Interviewer: How does a binder cover a surface where greasy side chains sit right beside charged ones? That is the problem posed by this mostly helical site on a RelE/StbE family addiction module toxin from Actinomycetes.

The target sequence is: MKIIFDTQFQADLRRLLRENPSIKHELEDLIDSIYEFEEVPESYNPHQLSHPRGMYSGYWELHLQEGKFDVILIYNYRYNIPVIRFVRIGSHNNLFHNGHR

The starting nanobody is: EVQLVESGGGLVQPGGSLRLSCAASGFSFSSVPSIGWVRRAPGKGEELVARIVPILESTSYADSVKGRFTISADISKNTAYLQMNSLRVEDTAVYYCAKGISARRAGVSAFDYWGQGTLVTVSS

Predicted starting complex, target first:
Amino acid sequence: MKIIFDTQFQADLRRLLRENPSIKHELEDLIDSIYEFEEVPESYNPHQLSHPRGMYSGYWELHLQEGKFDVILIYNYRYNIPVIRFVRIGSHNNLFHNGHR
Amino acid sequence: EVQLVESGGGLVQPGGSLRLSCAASGFSFSSVPSIGWVRRAPGKGEELVARIVPILESTSYADSVKGRFTISADISKNTAYLQMNSLRVEDTAVYYCAKGISARRAGVSAFDYWGQGTLVTVSS
């Protein structure tokens, strides 16, 4: 299993880490869990974005910080290819503009 | 093909400084879990001295080098660095750049590919 960090994800991450440095260790744990188990653990509440009419339909969303804060990570996973692509990270408001999920 | 090419080793007096470089190809620092520096001193086993998760800029160090060594990475150049300050005779070793398979696990076993190494000799 390989994780690819898209350029936009990297920019989102730099901004988020300035505001919330505690995310760094949680991302290390997530990365290692994906490499060890070849999947996103259920504790991150992963689910596929199918409807509503968002620009990320068919992508996946996971939740950081146990869902206590609005910090989500949008990723793509293609069947039969052992690659997870991290596309965006941030709040629902920043990523979806109030209901574009 | 994965390649890691170390440079910057040499002879230095105690208290001196050196900067090691590691140029990587065959993979990208934007997608690698970690990059490490491992050293092997004469008659001793392998020691992971420093590790960085390039995408997060997360670093960790062996107790033997904390405060003296600094690991860094430049994703755009696909290159890692080890700044070694206040060098001591016991820092004499071959230093290897290594590609990691884990963002958090410590130890040599978390690295699946090593370069050929660069020799650092600290002697008066």
């Amino acid at each position: 299993m390989k994780i690819i960090f898209d350029t936009q994800f990297q920019a989102d991450l730099r901004r988020l880490l300035r505001e919330n440095p505690s995310i760094k260790h949680e991302l290390e744990d997530l990365i290692d869990s994906i490499y060890e188990f070849e999947e996103v653990p259920e504790s991150y509440n992963p689910h596929q974005l199918s409807h509503p009419r968002g620009m990320y339909s068919g992508y996946w969303e996971l939740h950081l910080q146990e869902g206590k804060f609005d910090v989500i990570l949008i990723y793509n996973y293609r069947y039969n290819i052992p690659v997870i692509r991290f596309v965006r990270i941030g709040s629902h408001n920043n990523l979806f503009h109030n209901g574009h999920r | 093909e994965v390649q890691l090419v170390e440079s910057g080793g040499g002879l230095v007096q105690p208290g001196g400084s050196l900067r090691l470089s590691c140029a990587a190809s065959g993979f990208s620092f934007s997608s690698v879990p970690s990059i490490g520096w491992v050293r092997r001193a004469p008659g001793k086993g392998e020691e992971l001295v420093a590790r960085i998760v390039p995408i997060l800029e997360s670093t960790s160090y062996a107790d033997s080098v904390k405060g003296r060594f600094t690991i860094s990475a430049d994703i755009s150049k696909n290159t890692a660095y080890l700044q070694m300050n206040s060098l001591r005779v016991e820092d004499t070793a071959v230093y290897y750049c290594a590609k990691g398979i884990s963002a958090r696990r410590a130890g040599v076993s978390a690295f699946d590919y090593w370069g050929q190494g660069t020799l650092v000799t600290v002697s008066s």

Designer: All structures and outcomes here are computed, not measured. Initially, the binder's CDR2 loop sets I55 against target F5 and Q10, and L56 against target L13, K24, L27 and E28. CDR3 faces the target's acidic E28, D29 and D32, while P33 in CDR1 rests on target Y35. Each trial starts from the baseline, the best design so far.

Interviewer: Should I101L be considered a downgrade?

Designer: No, it is predicted to be essentially a lateral move. This CDR3 isoleucine only grazes target Y35, and leucine makes no lasting contact. I101 stays.

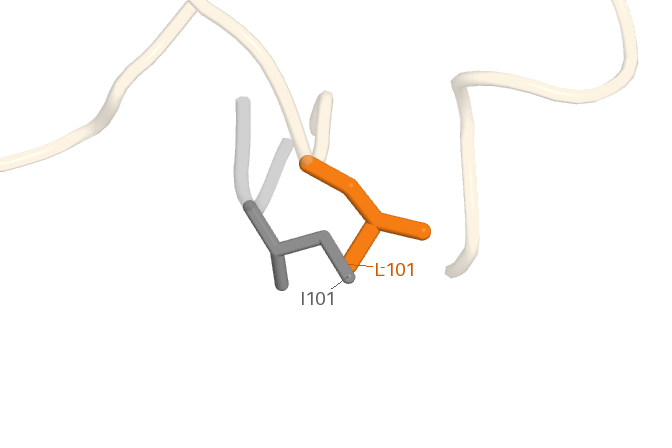
I101L, with the old side chain gray and the new orange; target residues, blue in other close-ups, are too distant to appear. Dashes in these pictures mark polar contacts in a single prediction; a bond that most other predictions lack is treated as absent in the text.

Interviewer: Is binding enhanced by L56S with R104Y?

Designer: No, predicted binding is greatly diminished, and the binder cannot be placed reliably. Serine removes most of the hydrocarbon at 56, while tyrosine lacks the charge that pairs R104 with target E28 and D29. Either could matter.

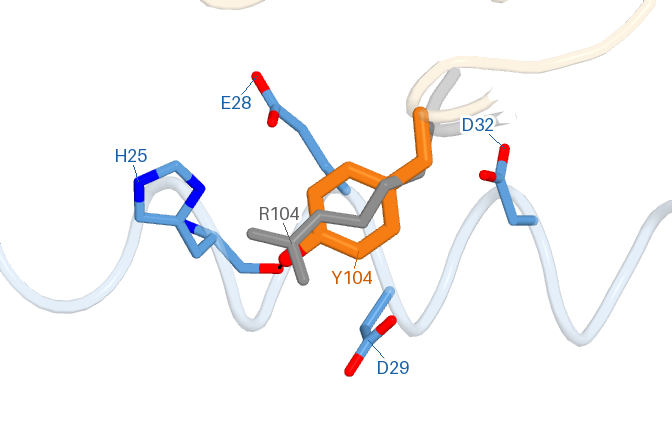
R104Y beside target H25, E28, D29 and D32.

Interviewer: Verdict on S58D, A103T and R104Q?

Designer: Beneficial, as modelled, and all three enter the baseline. In CDR3, T103 keeps alanine's contacts and adds hydrogen bonds to target D32 and the E28 backbone. Q104 gives up arginine's salt bridges but hydrogen-bonds to target D29 and D32. In CDR2, D58 trades a hydrogen bond with target E28 for a potentially repulsive neighboring charge. The new hydrogen bonds may outweigh those costs, though no mutation is isolated.

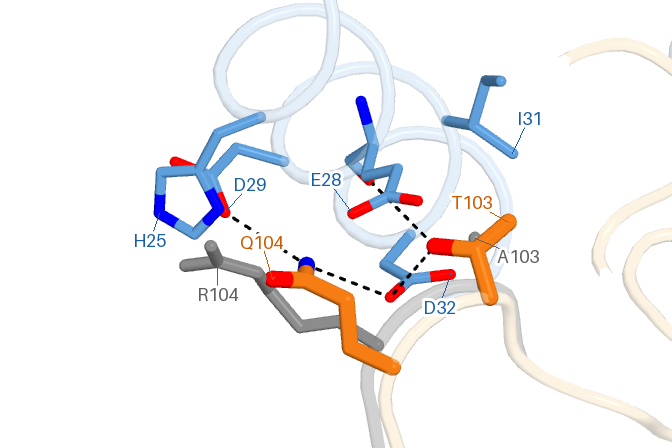
R104Q and A103T with target H25, E28, D29, I31 and D32.

Interviewer: Is the combination of I55N, L56I and Q104L a downgrade?

Designer: Yes, a large predicted one, with no trustworthy binding arrangement. Asparagine brings polarity to where isoleucine meets target F5, the branch point shifts at 56, and leucine cannot make glutamine's side-chain hydrogen bonds. Any of these might contribute.

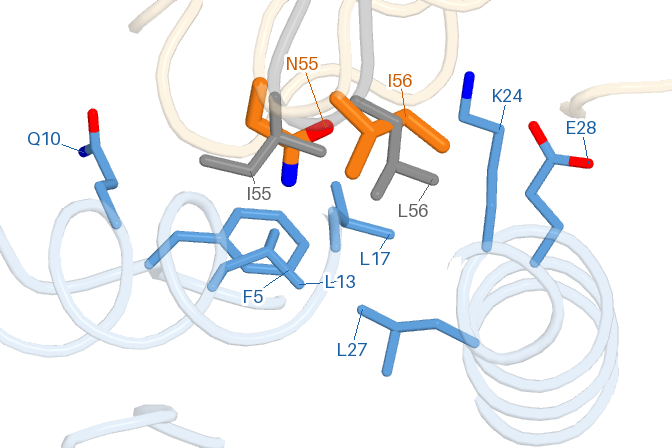
L56I and I55N overlaid on the baseline pose, near target F5, Q10, L13 and K24.

Interviewer: Do D58S and T103L strengthen binding?

Designer: No, it is expected to be much weaker, and the binder's position becomes uncertain. Serine is accommodated at 58 in the starting design, so suspicion falls on L103, which is bulkier than threonine and has no hydroxyl to offer target D32.

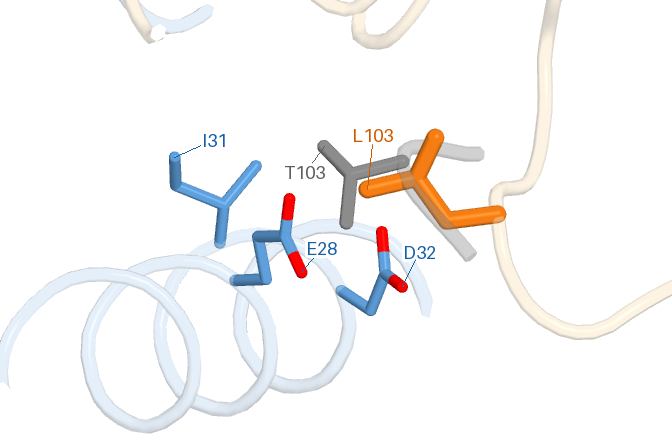
T103L overlaid on the baseline pose, with target E28, I31 and D32.

Interviewer: Your verdict on T103V with Q104R?

Designer: Detrimental, by prediction. Valine has roughly threonine's shape and still touches target E28, I31 and D32, but the hydroxyl's hydrogen bonds vanish. Arginine regains salt bridges to target E28 and D29 while losing glutamine's side-chain bond to D32. Opposite charge apparently does not make up for those lost bonds.

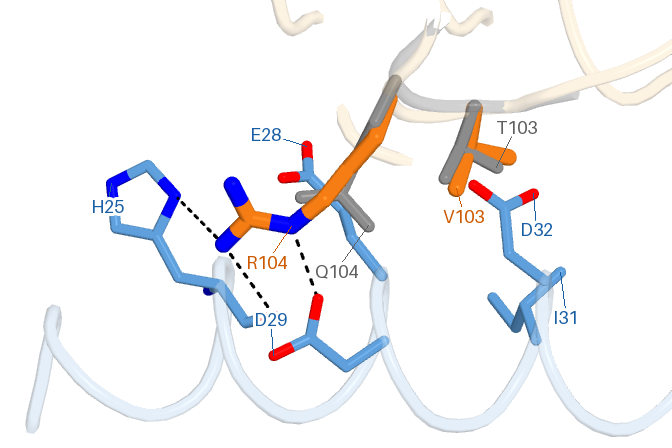
Q104R and T103V facing target H25, E28, D29, I31 and D32.

Interviewer: Is I55T alone a step down?

Designer: Yes, a steep one in the predictions. Threonine still reaches target F5 but loses Q10, and neighboring binder L56 leaves target L13 and meets F5. A smaller, more polar residue at 55 seems to unsettle the packing of both positions.

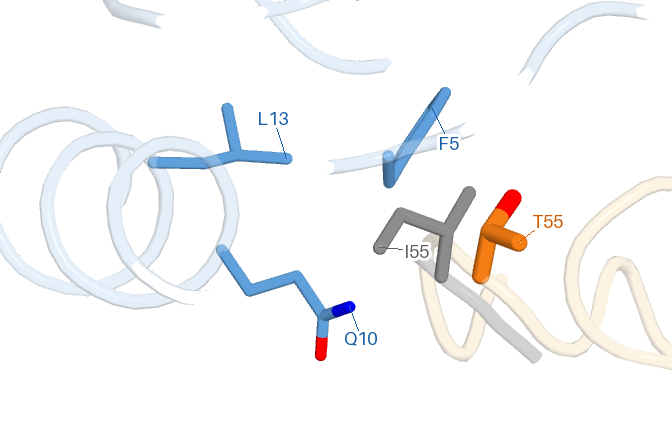
I55T with target F5, Q10 and L13.

Interviewer: Is binding enhanced by S31D with L56F?

Designer: Yes, predicted binding is enhanced, and both carry forward. F56 retains leucine's contacts and also reaches target L17 and L27, so the ring plausibly fills this hydrophobic patch better. In CDR1, D31 keeps serine's contacts with target I4 and Y35 and adds K2. Binder D58 also forms a salt bridge with target K24. The credit cannot be divided between the mutations.

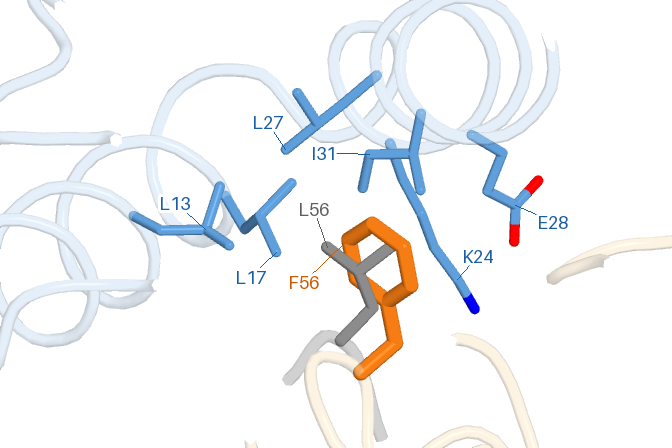
L56F among target L13, L17, K24, L27, E28 and I31.

Interviewer: Verdict on V32L, P33L and I55Y?

Designer: Strongly detrimental, as computed, leaving no dependable placement. In the baseline, binder V32 brushes target Y35, P33 rests on it, and I55 lies against target F5, Q10 and L13. Losing proline may reshape CDR1, and the larger side chains may not fit.

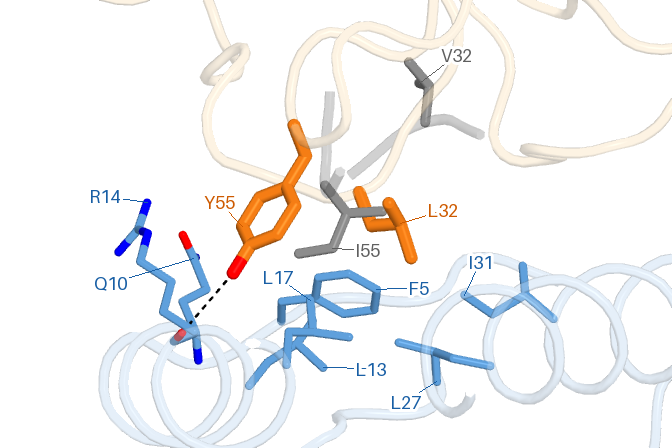
I55Y and V32L with target residues including F5, Q10, L13 and I31.

Interviewer: Would I55F with T103R count as a downgrade?

Designer: Yes, a severe predicted downgrade, with contacts too uncertain to read. Phenylalanine stays hydrophobic and arginine complements the target's acids, but both are larger than what they replace. Crowding near target F5 or D32 is a possible cause.

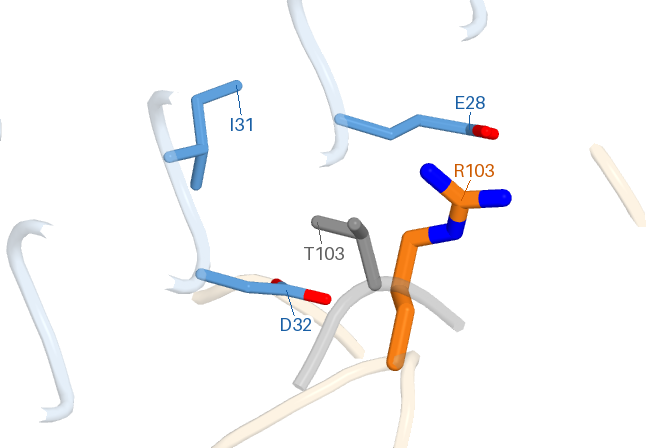
T103R overlaid on the baseline pose, beside target E28, I31 and D32.

Interviewer: Does binding improve with F56L, T103A and Q104R?

Designer: No, restoring these starting residues diminishes modelled binding. Leucine loses target L17, and alanine loses target I31 along with threonine's side-chain hydrogen bonds. Arginine's salt bridges return, again without rescuing the combination.

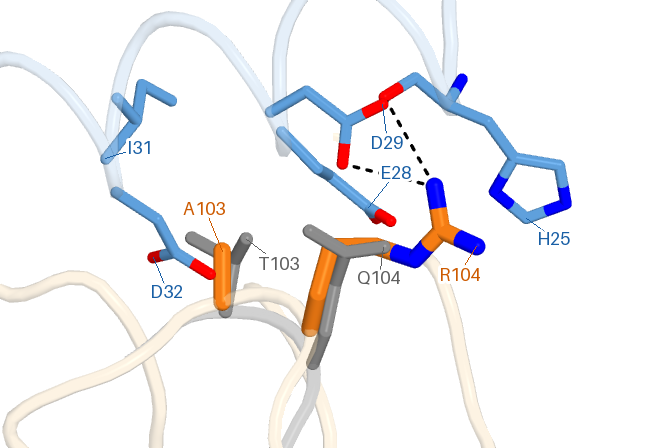
Q104R and T103A against target H25, E28, D29, I31 and D32.

Interviewer: Verdict on S30I?

Designer: Beneficial in the predictions, so it joins the baseline. Serine at this CDR1 position skims target F5, and isoleucine only skims F5 and Q10. Next door, binder D31 gains a hydrogen bond to the target F5 backbone while releasing K2 and Y35, and binder I55 loses target Q10. The loop may sit better along the target's strand, but the direct contacts do not explain the gain.

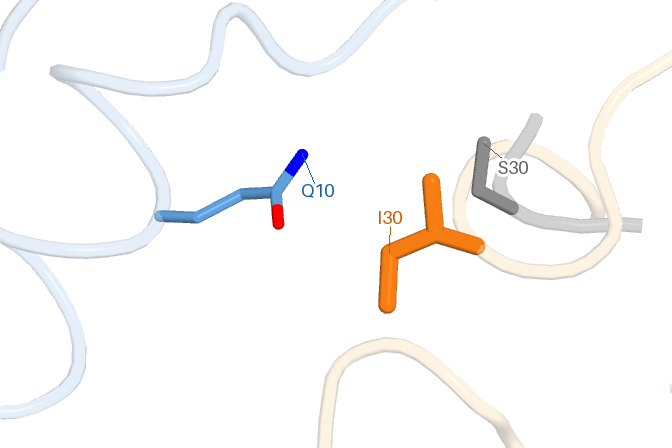
S30I near target Q10.

Interviewer: Is D31L with D58A a step back?

Designer: Yes, a large one, as modelled. L31 still lies against target I4 but loses the hydrogen bond to the F5 backbone. A58 hardly reaches target K24, and the salt bridge disappears. At least one of these polar links is probably important.

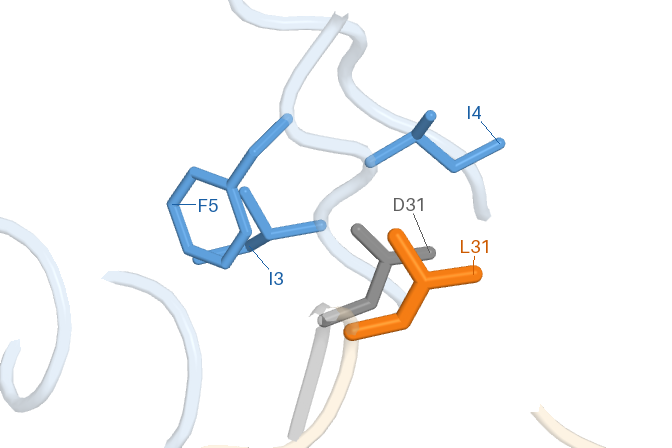
D31L alongside target I3, I4 and F5.

Interviewer: Do F56P and D58E enhance binding?

Designer: No, expected binding falls sharply, and no clear orientation emerges. Proline removes the aromatic ring that covers the target's leucines and constrains the CDR2 backbone. Glutamate keeps the charge at 58, but its extra length could misplace it between target K24 and E28.

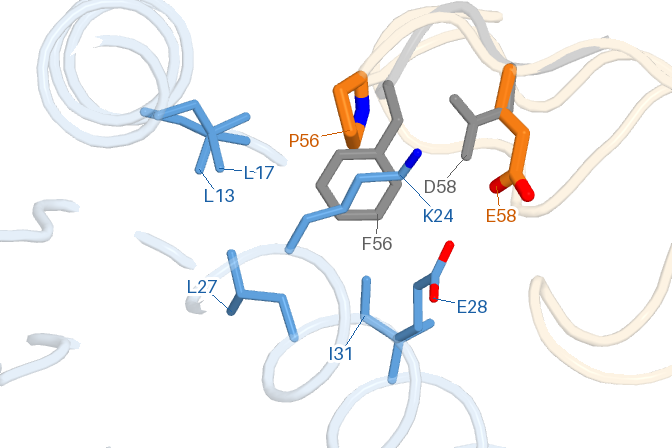
F56P and D58E overlaid on the baseline pose, with target L13, L17, K24, L27, E28 and I31.

Interviewer: What is the verdict on D31G with I101M?

Designer: Detrimental, by prediction. Glycine loses aspartate's contacts with target I4 and F5, though its backbone bonds to Y35. M101, peripheral like isoleucine, merely brushes target D32 and Y35. Binder Q104 gains a hydrogen bond to target H25 but loses its backbone bond to D32. Letting go of the strand is one plausible cause.

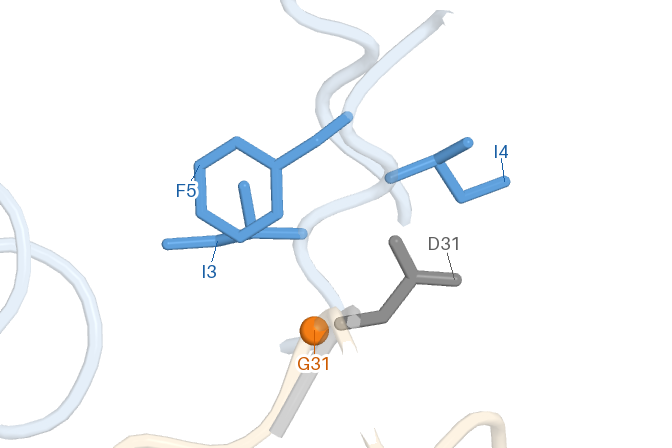
D31G next to target I3, I4 and F5.

Interviewer: Should A106L be considered a downgrade?

Designer: No, the prediction is essentially level. Neither side chain at this CDR3 position steadily engages the target, so the added bulk presumably has nothing to act on. A106 stays.

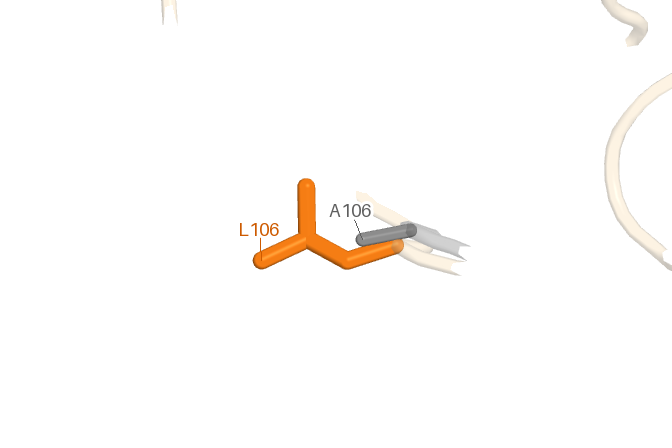
A106L, with no target residue near enough to draw.

Interviewer: Which design is best overall?

Designer: The one carrying S30I, S31D, L56F, S58D, A103T and R104Q. It is predicted to be far better than the start, with a confidently modelled interface.

Its sequence is: EVQLVESGGGLVQPGGSLRLSCAASGFSFIDVPSIGWVRRAPGKGEELVARIVPIFEDTSYADSVKGRFTISADISKNTAYLQMNSLRVEDTAVYYCAKGISTQRAGVSAFDYWGQGTLVTVSS

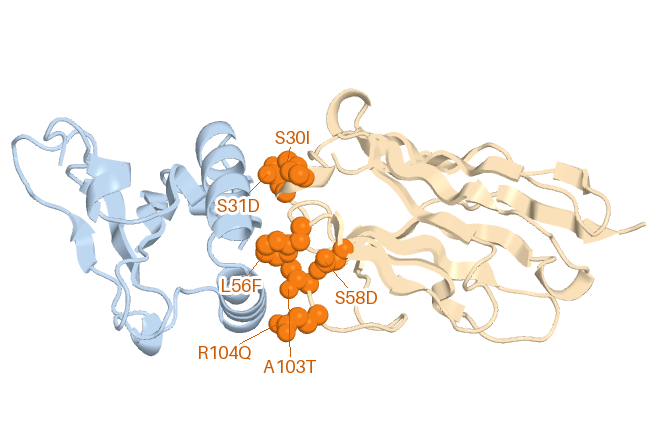
The final complex, with the target pale blue, the binder pale orange and the mutated side chains as orange spheres.

Interviewer: So what does this target want from a binder?

Designer: The predictions favor hydrophobic packing bordered by well-placed polar groups. That means isoleucine at 55 against target F5 and L13, phenylalanine at 56 across target L13, L17 and L27, and P33 on target Y35. Along the acidic helix, they favor neutral hydrogen-bond donors, with binder S102, T103 and Q104 converging on target D32. At the edges, binder D31 bonds to the target's strand, seemingly helped by I30, and D58 pairs with target K24.

They disfavor a smaller, polar residue at 55. Combined mutations also caution against aromatic rings at 55, shrinking 56, replacing threonine at 103, or removing both edge aspartates. Leucine at 101 or 106 brings no predicted gain.